# Shaping a nanobody interface against a Terrabacteria protein

The target is a putative enzyme from the Terrabacteria group, annotated as altering gene expression; the sequence used here may be one domain of it. The binding site spans helices and neighboring loops, where charged side chains surround a small hydrophobic patch.

Target sequence: MYNVPQAIGPYSPYRKAGTLLFTSGQLPIDPETNELEDTFTDQCKRSLMNIQSILEKENLKMEDVIKTTVLLKDLSDFDEVNRLFEDFFEEPYPARTAFEVSKLPKNAMIEIEAIAFLK

Starting nanobody (VHH) sequence: QVQLVETGGGLVQPGGSLRLSCTASGFKVDLNAMNWVRQAPGKGLEWLSGIIGPGGTTYYADSVKGRFTISRDNAKNTLYLQMNSLQPDDTAVYFCAKSRKYIPKWAGDLGVIEYWGQGTQVTVSS

This is the structural model for those sequences.
């Protein structure tokens, strides 16, 4: 069974077009409790795992991710993002855009979206 | 503080069953790659099973596939190993372990384990 947080508005968790799959931005919400994870590290892990769960619905893996966009409340957390990316991805790593935002939904510390290659 | 505590070991007759538990503190089992590993007397470490990710995908060594079942209870932050059809060569110390890699291709790789429990003894004999 593959769990992802339910959509909380007029968007799809993901869409497919041609050879690409596009996820919505994944907040660090535990899909069983519908609550944010407590620490930045656990929030980053949860967002990446929510992306992984979306990919698994289409029999894709994290290695199929070709681009990520990382929205951060505070860029001082960027070193931790790098550390966790080394644990969730391998070379060749997905292309990445990362930047600081003034606020994220539910006052999250991170939100990640991904583009993956369909086989 | 990361801690893994195994319980449920003991003496069991051949053909019997046993369920091991591992309670984690300092991290959430559903946010991590979790494993069972054993060490028989005078032998090296043998990876047995792993469970990864929120979907709980499971992996097994050929030596235990069909007899052992890994599972977890995320609300209790606890990992389980159900062991059936036990034989004398299943006698070992059984460890709960956390891997630092979250990608399925690393399942079974002891080199990426970063935290170990203290182990629980399982003895299968008449």
């Amino acid at each position: 069974m593959y769990n992802v947080p339910q959509a909380i508005g007029p968007y799809s968790p993901y869409r497919k077009a041609g050879t690409l799959l596009f996820t919505s931005g994944q907040l660090p919400i535990d899909p069983e409790t519908n609550e944010l994870e407590d620490t930045f590290t656990d929030q980053c892990k949860r967002s990446l795992m929510n992306i992984q769960s979306i990919l698994e619905k289409e029999n894709l893996k994290m290695e199929d991710v070709i681009k990520t966009t990382v929205l951060l409340k505070d860029l001082s957390d960027f070193d931790e993002v790098n550390r966790l990316f080394e644990d969730f991805f391998e070379e060749p790593y997905p292309a990445r855009t990362a930047f600081e935002v003034s606020k994220l939904p539910k006052n999250a510390m991170i939100e990640i979206e991904a583009i993956a290659f369909l086989k | 503080q990361v801690q893994l505590v195994e319980t449920g070991g003991g003496l069991v007759q051949p053909g019997g069953s046993l369920r091991l538990s591992c309670t984690a503190s300092g991290f959430k089992v559903d946010l991590n790659a979790m494993n069972w590993v054993r060490q028989a007397p005078g032998k090296g470490l043998e990876w047995l099973s792993g469970i990864i990710g929120p979907g709980g995908t499971t992996y097994y060594a050929d030596s235990v596939k069909g007899r052992f079942t890994i599972s977890r209870d995320n609300a209790k932050n606890t990992l389980y190993l159900q062991m059936n059809s036990l034989q004398p060569d299943d006698t070992a110390v059984y460890f709960c372990a956390k891997s630092r890699k979250y990608i399925p291709k690393w399942a079974g790789d002891l080199g990426v384990i970063e935290y170990w429990g203290q182990g629980t003894q399982v003895t299968v004999s008449s």

Residues are numbered sequentially along each chain, without an antibody numbering scheme. The nanobody's first binding loop, CDR1, meets target E37, D42, K45 and R46. CDR2 lies against target M49 and S53, while CDR3 follows target E86 through E90. However plausible they seem, all structures and binding effects described here are computed, not measured.

Each candidate is built from the running best, initially the starting nanobody, and compared with it.

## CDR3 beside target D87 and F88

The first candidate changes Y to N at position 102, and the modelled interface improves. Binder Y102 hydrogen-bonds to target K45 and rests against M49, D87 and F88. The smaller N102 keeps only the F88 contact and a backbone-to-backbone hydrogen bond with D87. Nearby, binder K101 gains a salt bridge to target E90, while binder K105 loses its packing there.

A compact side chain may let the loop settle more comfortably, even though it touches less of the target. This candidate becomes the running best.

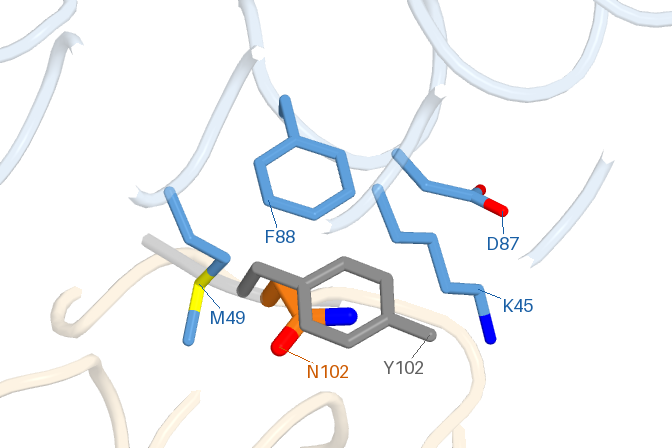
Y to N at position 102, with the old side chain in gray, the new one in orange, and target K45, M49, D87 and F88 in blue. Only one of the repeated predictions is pictured each time, with dashes for its possible hydrogen bonds; only those that persist from model to model count as bonds in the text.

Combining N to L at position 102 with I to T at position 103 is expected to hurt. Leucine adds contacts with target K45 and M49, while threonine keeps target F88 but trades E90 for M62. Binder P54 also loses contact with target Q52 and S53. Either substitution could be responsible, and neither is kept.

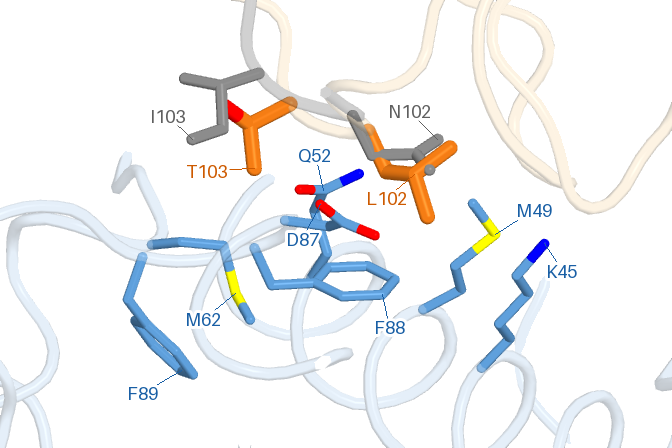
N to L at position 102 and I to T at position 103, with target residues including K45, M49, M62, D87 and F88.

## CDR1 and CDR2 on either side of the site

Changing K to S at position 28 together with G to W at position 53 is predicted to be severely damaging. Beforehand, binder K28 forms salt bridges with target D30 and E37, and binder G53 grazes target M49 and Q52. Afterward, the nanobody cannot be placed reliably, so there are no new contacts to interpret. Lost charge pairing and crowding by tryptophan are both possible causes. The running best stands.

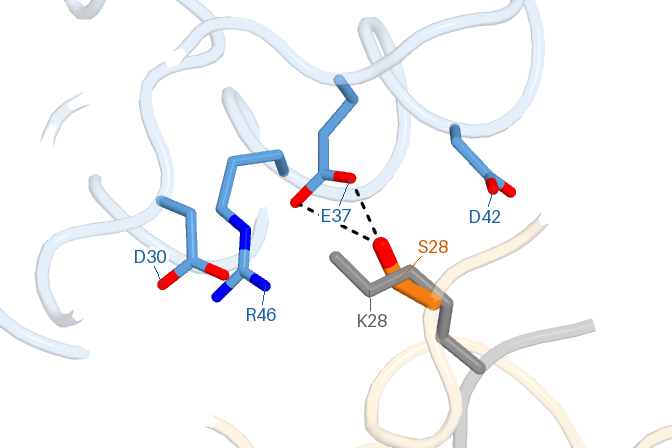
K to S at position 28, with target D30, E37, D42 and R46.

With G to D at position 53 alone, the modelled interface deteriorates. Glycine's faint contacts with target M49 and Q52 give way to an equally faint one with Q52. That explains little, although this spot may need glycine's small size or backbone freedom. G53 stays.

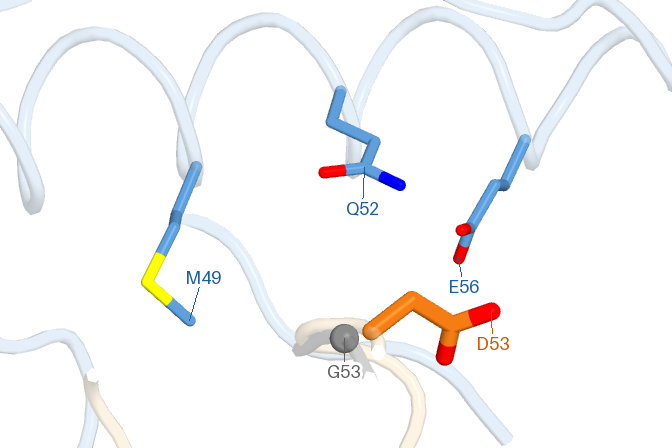
G to D at position 53, with target M49, Q52 and E56.

## The nonpolar contacts and their neighbors

Substituting I to K at position 103 is predicted to be damaging. Lysine retains isoleucine's contacts with target F88 and E90, adds D87, and hydrogen-bonds to the backbone of F89. Its neighbors change too: binder N102 exchanges its backbone-to-backbone bond with target D87 for other hydrogen bonds to that residue, and binder K101 loses its links to target E86 and E90. The new contacts apparently fail to make up for disturbing the loop, so I103 remains.

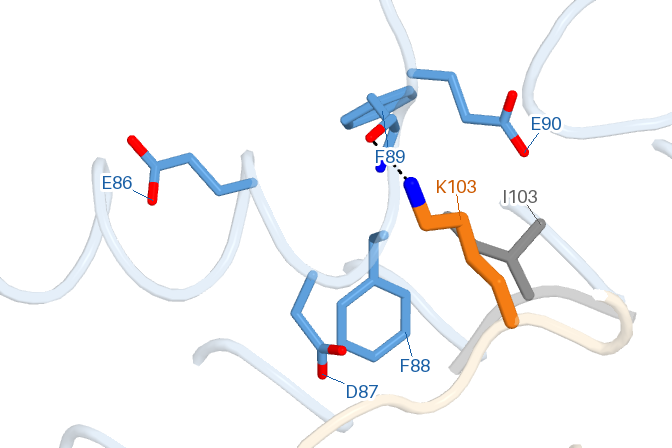
I to K at position 103, with target E86, D87, F88, F89 and E90.

The modelled interface deteriorates sharply with L to V at position 31. Binder L31 nestles against target D42, K45 and R46, whereas valine touches K45, R46 and M49. Elsewhere, binder K101 loses its salt bridge to target E90, binder K105 gains contact with E90, and the backbone of binder G55 bonds to target E56.

Long charged side chains have hydrocarbon stems that can support a nonpolar partner. Leucine probably reaches across these stems better than the shorter valine does, and it is retained.

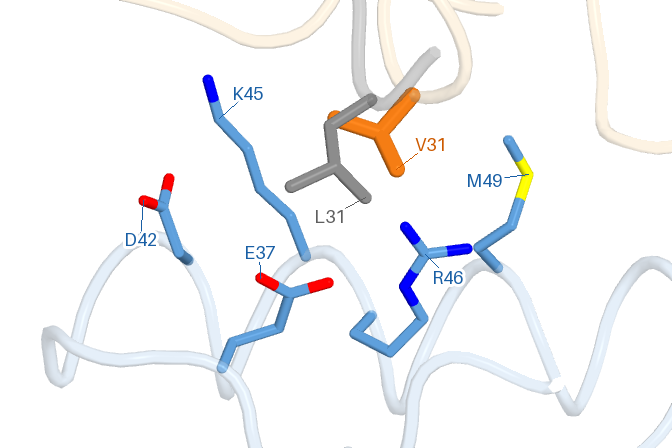
L to V at position 31, with target E37, D42, K45, R46 and M49.

A candidate pairing P to H at position 54 with K to D at position 101 is expected to hurt greatly. Histidine keeps proline's contacts with target M49 and Q52 but swaps S53 for F88. Binder D101 gives up lysine's bonds to target E86 and E90, forming a salt bridge with R83 while sitting close to the negatively charged D87.

The nanobody shifts, binder N102 and I103 both leave target F88, and the backbone pairing with D87 breaks. Charge repulsion may contribute, but the two substitutions cannot be judged separately. Both are dropped.

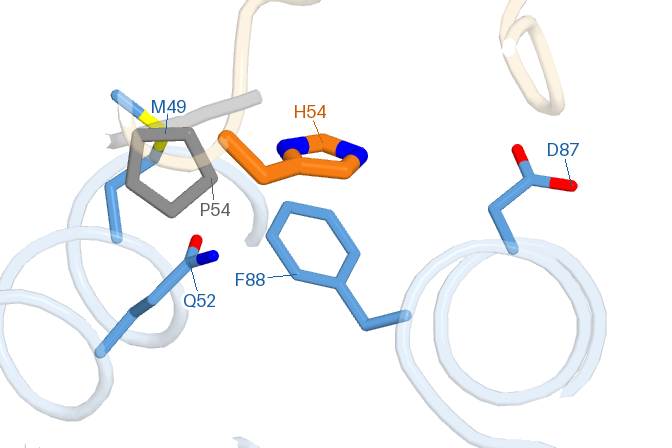
P to H at position 54, with the old binder laid onto the new pose beside target M49, Q52, D87 and F88.

## The charged rim at target E90, R46 and E56

Exchanging K to R at position 105 is predicted to be tolerated, with no clear gain. Lysine only brushes target E90 in the running best, while arginine lies against it and forms a salt bridge. However, binder K101 loses its own bridge to E90, and binder W106 loses its packing there. These changes may cancel, and K105 stays.

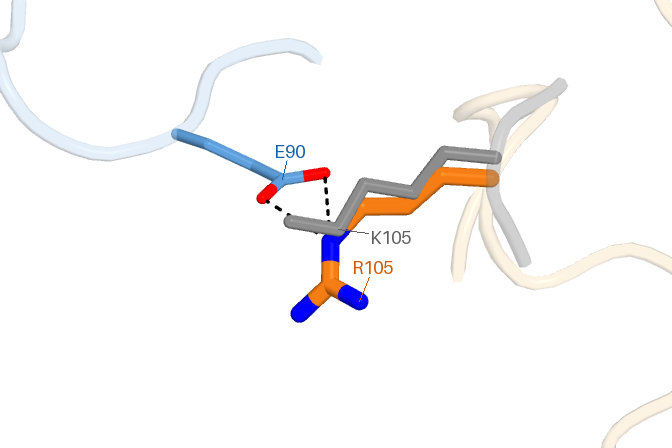
K to R at position 105, with target E90.

Together, D to S at position 30 and G to A at position 55 are expected to help. Binder D30 has a salt bridge to target R46 but also lies near the target's own D30, a like charge. Serine removes both interactions and only skims target R46 and M49. Binder K28 also ceases to sit near the positive R46. At position 55, alanine has as little contact with target E56 as glycine does.

Relief of repulsion is a reasonable inference, though neither substitution is tested alone. Both enter the running best.

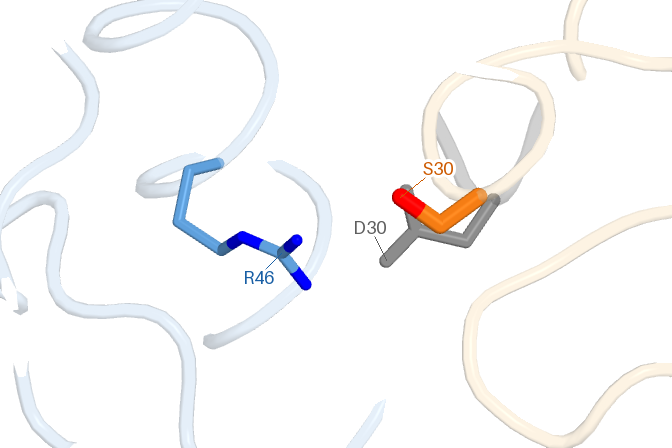
D to S at position 30, with target R46.

On this new background, K to R at position 105 leaves the modelled interface about as good as before. Lysine now already has a salt bridge to target E90, and arginine merely adds packing against the same partner. The substitution is not adopted.

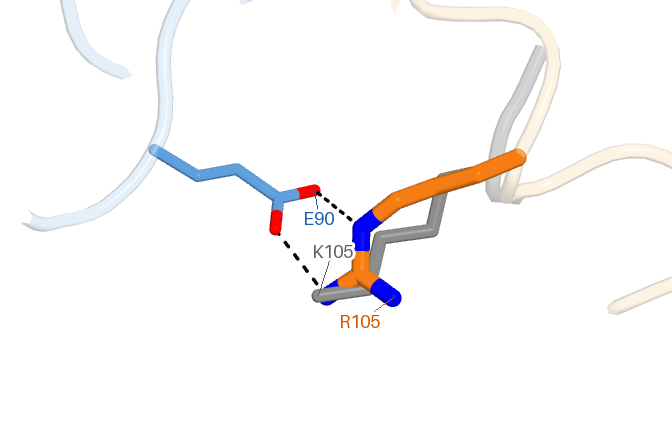
K to R at position 105, shown beside target E90.

K to L at position 105 is predicted to be tolerated. Leucine leans against target E90 but cannot form lysine's salt bridge. Charge pairs at an interface's edge often contribute little because water competes for both partners, which may be the case here. The running best keeps K105.

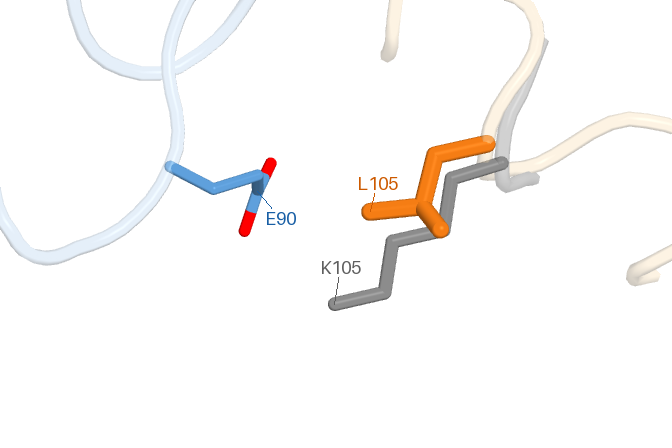
K to L at position 105, with target E90.

Changing A to K at position 55 is expected neither to help nor to hurt. Alanine hardly reaches target E56, while lysine makes contact with both E56 and target Y2. The additional contact brings no evident benefit, suggesting a permissive position, and A55 remains.

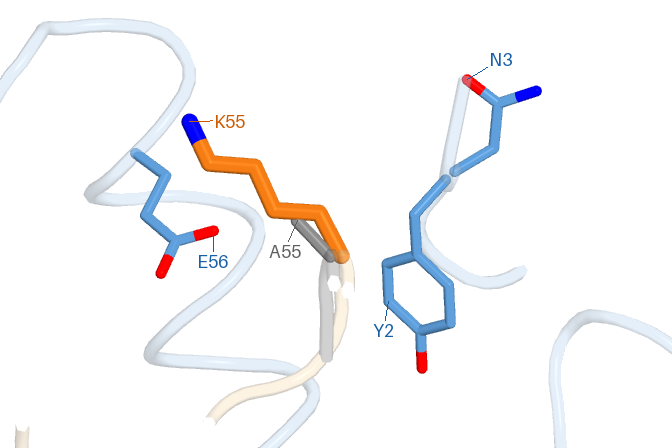
A to K at position 55, with target Y2, N3 and E56.

## CDR3 away from the contact surface

The substitution A to M at position 107 is predicted to be advantageous. Neither residue touches the target consistently, so direct contacts do not explain the result. Binder I103, however, gains contact with target D87 and F89, while binder K28 again lies near target R46. Methionine may act indirectly by supporting the shape of CDR3. M107 is carried into the running best.

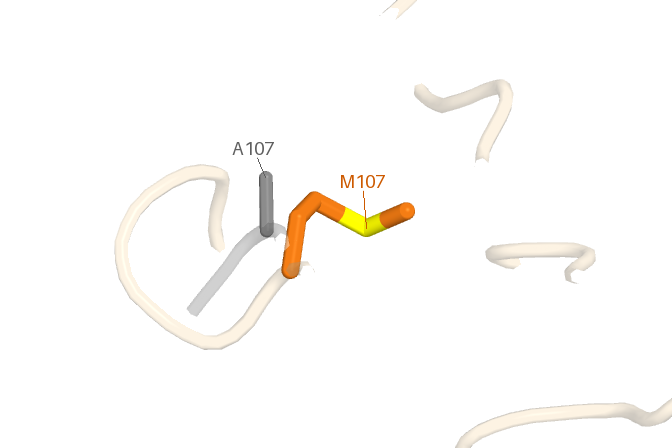
A to M at position 107, with no target residue close enough to be drawn.

## Around target K45 and R46

With N to W at position 32, the modelled interface deteriorates markedly. Binder N32 hydrogen-bonds to target K45, whereas tryptophan only rests against it. Binder K98 is no longer close to the like charge of K45, but any relief is insufficient. A small hydrogen-bond acceptor seems to suit this lysine much better than a bulky ring, and N32 stays.

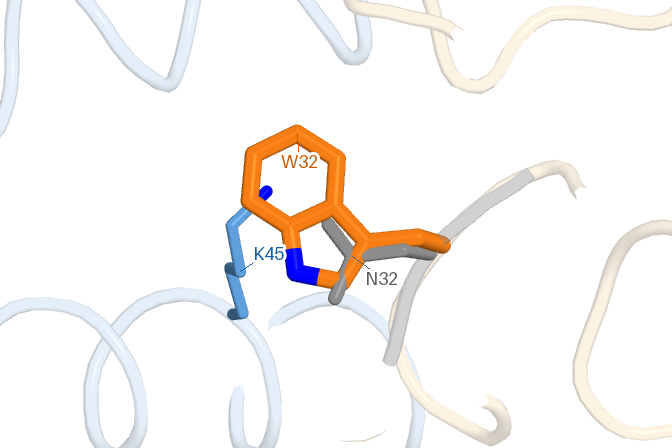
N to W at position 32, with target K45.

Restoring the starting residue through N to Y at position 102 is expected to hurt substantially. Tyrosine preserves asparagine's backbone bond to target D87 and its F88 contact, adding a hydrogen bond to K45 and packing against K45 and D87. Binder K28 also moves out of range of target R46.

These contacts look favorable and do not account for the loss. The direction nevertheless agrees with the first candidate, and the ring may impose strain that a contact description misses. N102 is kept.

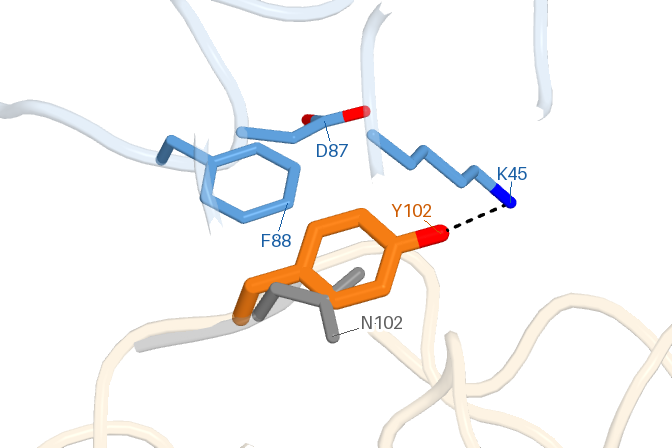
N to Y at position 102, with target K45, D87 and F88.

S to F at position 30 is predicted to be damaging. In the running best, binder S30 hydrogen-bonds to target R46. Phenylalanine replaces that bond with packing against R46 and M49, and binder K28 no longer sits near R46. A small, neutral, polar side chain appears to fit better, so S30 remains.

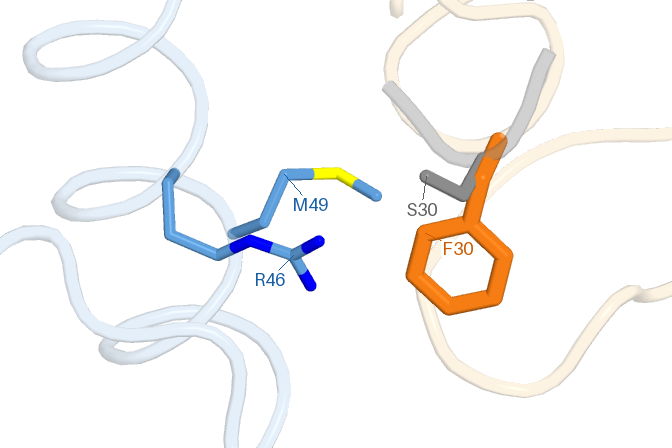
S to F at position 30, with target R46 and M49.

## The interface as a whole

The overall best carries D to S at position 30, G to A at position 55, Y to N at position 102 and A to M at position 107. Its interface is modelled with confidence and is predicted to be far better than that of the starting nanobody.

Final sequence: QVQLVETGGGLVQPGGSLRLSCTASGFKVSLNAMNWVRQAPGKGLEWLSGIIGPAGTTYYADSVKGRFTISRDNAKNTLYLQMNSLQPDDTAVYFCAKSRKNIPKWMGDLGVIEYWGQGTQVTVSS

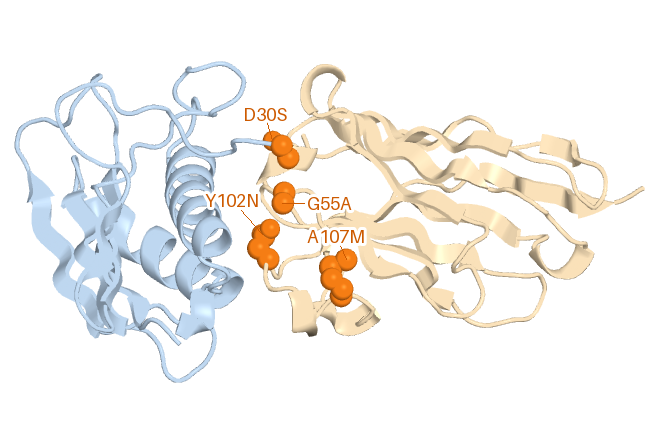
The whole final complex, with the target in pale blue, the binder in pale orange, and side chains that differ from the start as orange spheres.

In CDR1, the predictions favor leucine at position 31, lying across target D42, K45, R46 and M49. Small polar residues flank it, with S30 bonding to target R46 and N32 to target K45. Binder K28 supplies a positive partner for target E37, though its contribution is never isolated. In CDR2, the favored arrangement keeps glycine at position 53 and has P54, likewise never changed alone, against target M49, Q52 and S53.

In CDR3, the predictions favor a compact asparagine at position 102 and a nonpolar isoleucine at 103, both touching target F88. They go with hydrogen bonds from binder K101 and N102 to the backbone of target E86 and D87, respectively. Methionine is preferred at position 107 despite making no steady contact, while positions 55 and 105 accept the alternatives tried.

The models argue against aromatic bulk at binder positions 30, 32 and 102, shortening L31 to valine, and introducing aspartate at 53 or lysine at 103. On this target, they tend to favor side chains that fit their surroundings and preserve the backbone hydrogen bonds over those that simply add contacts.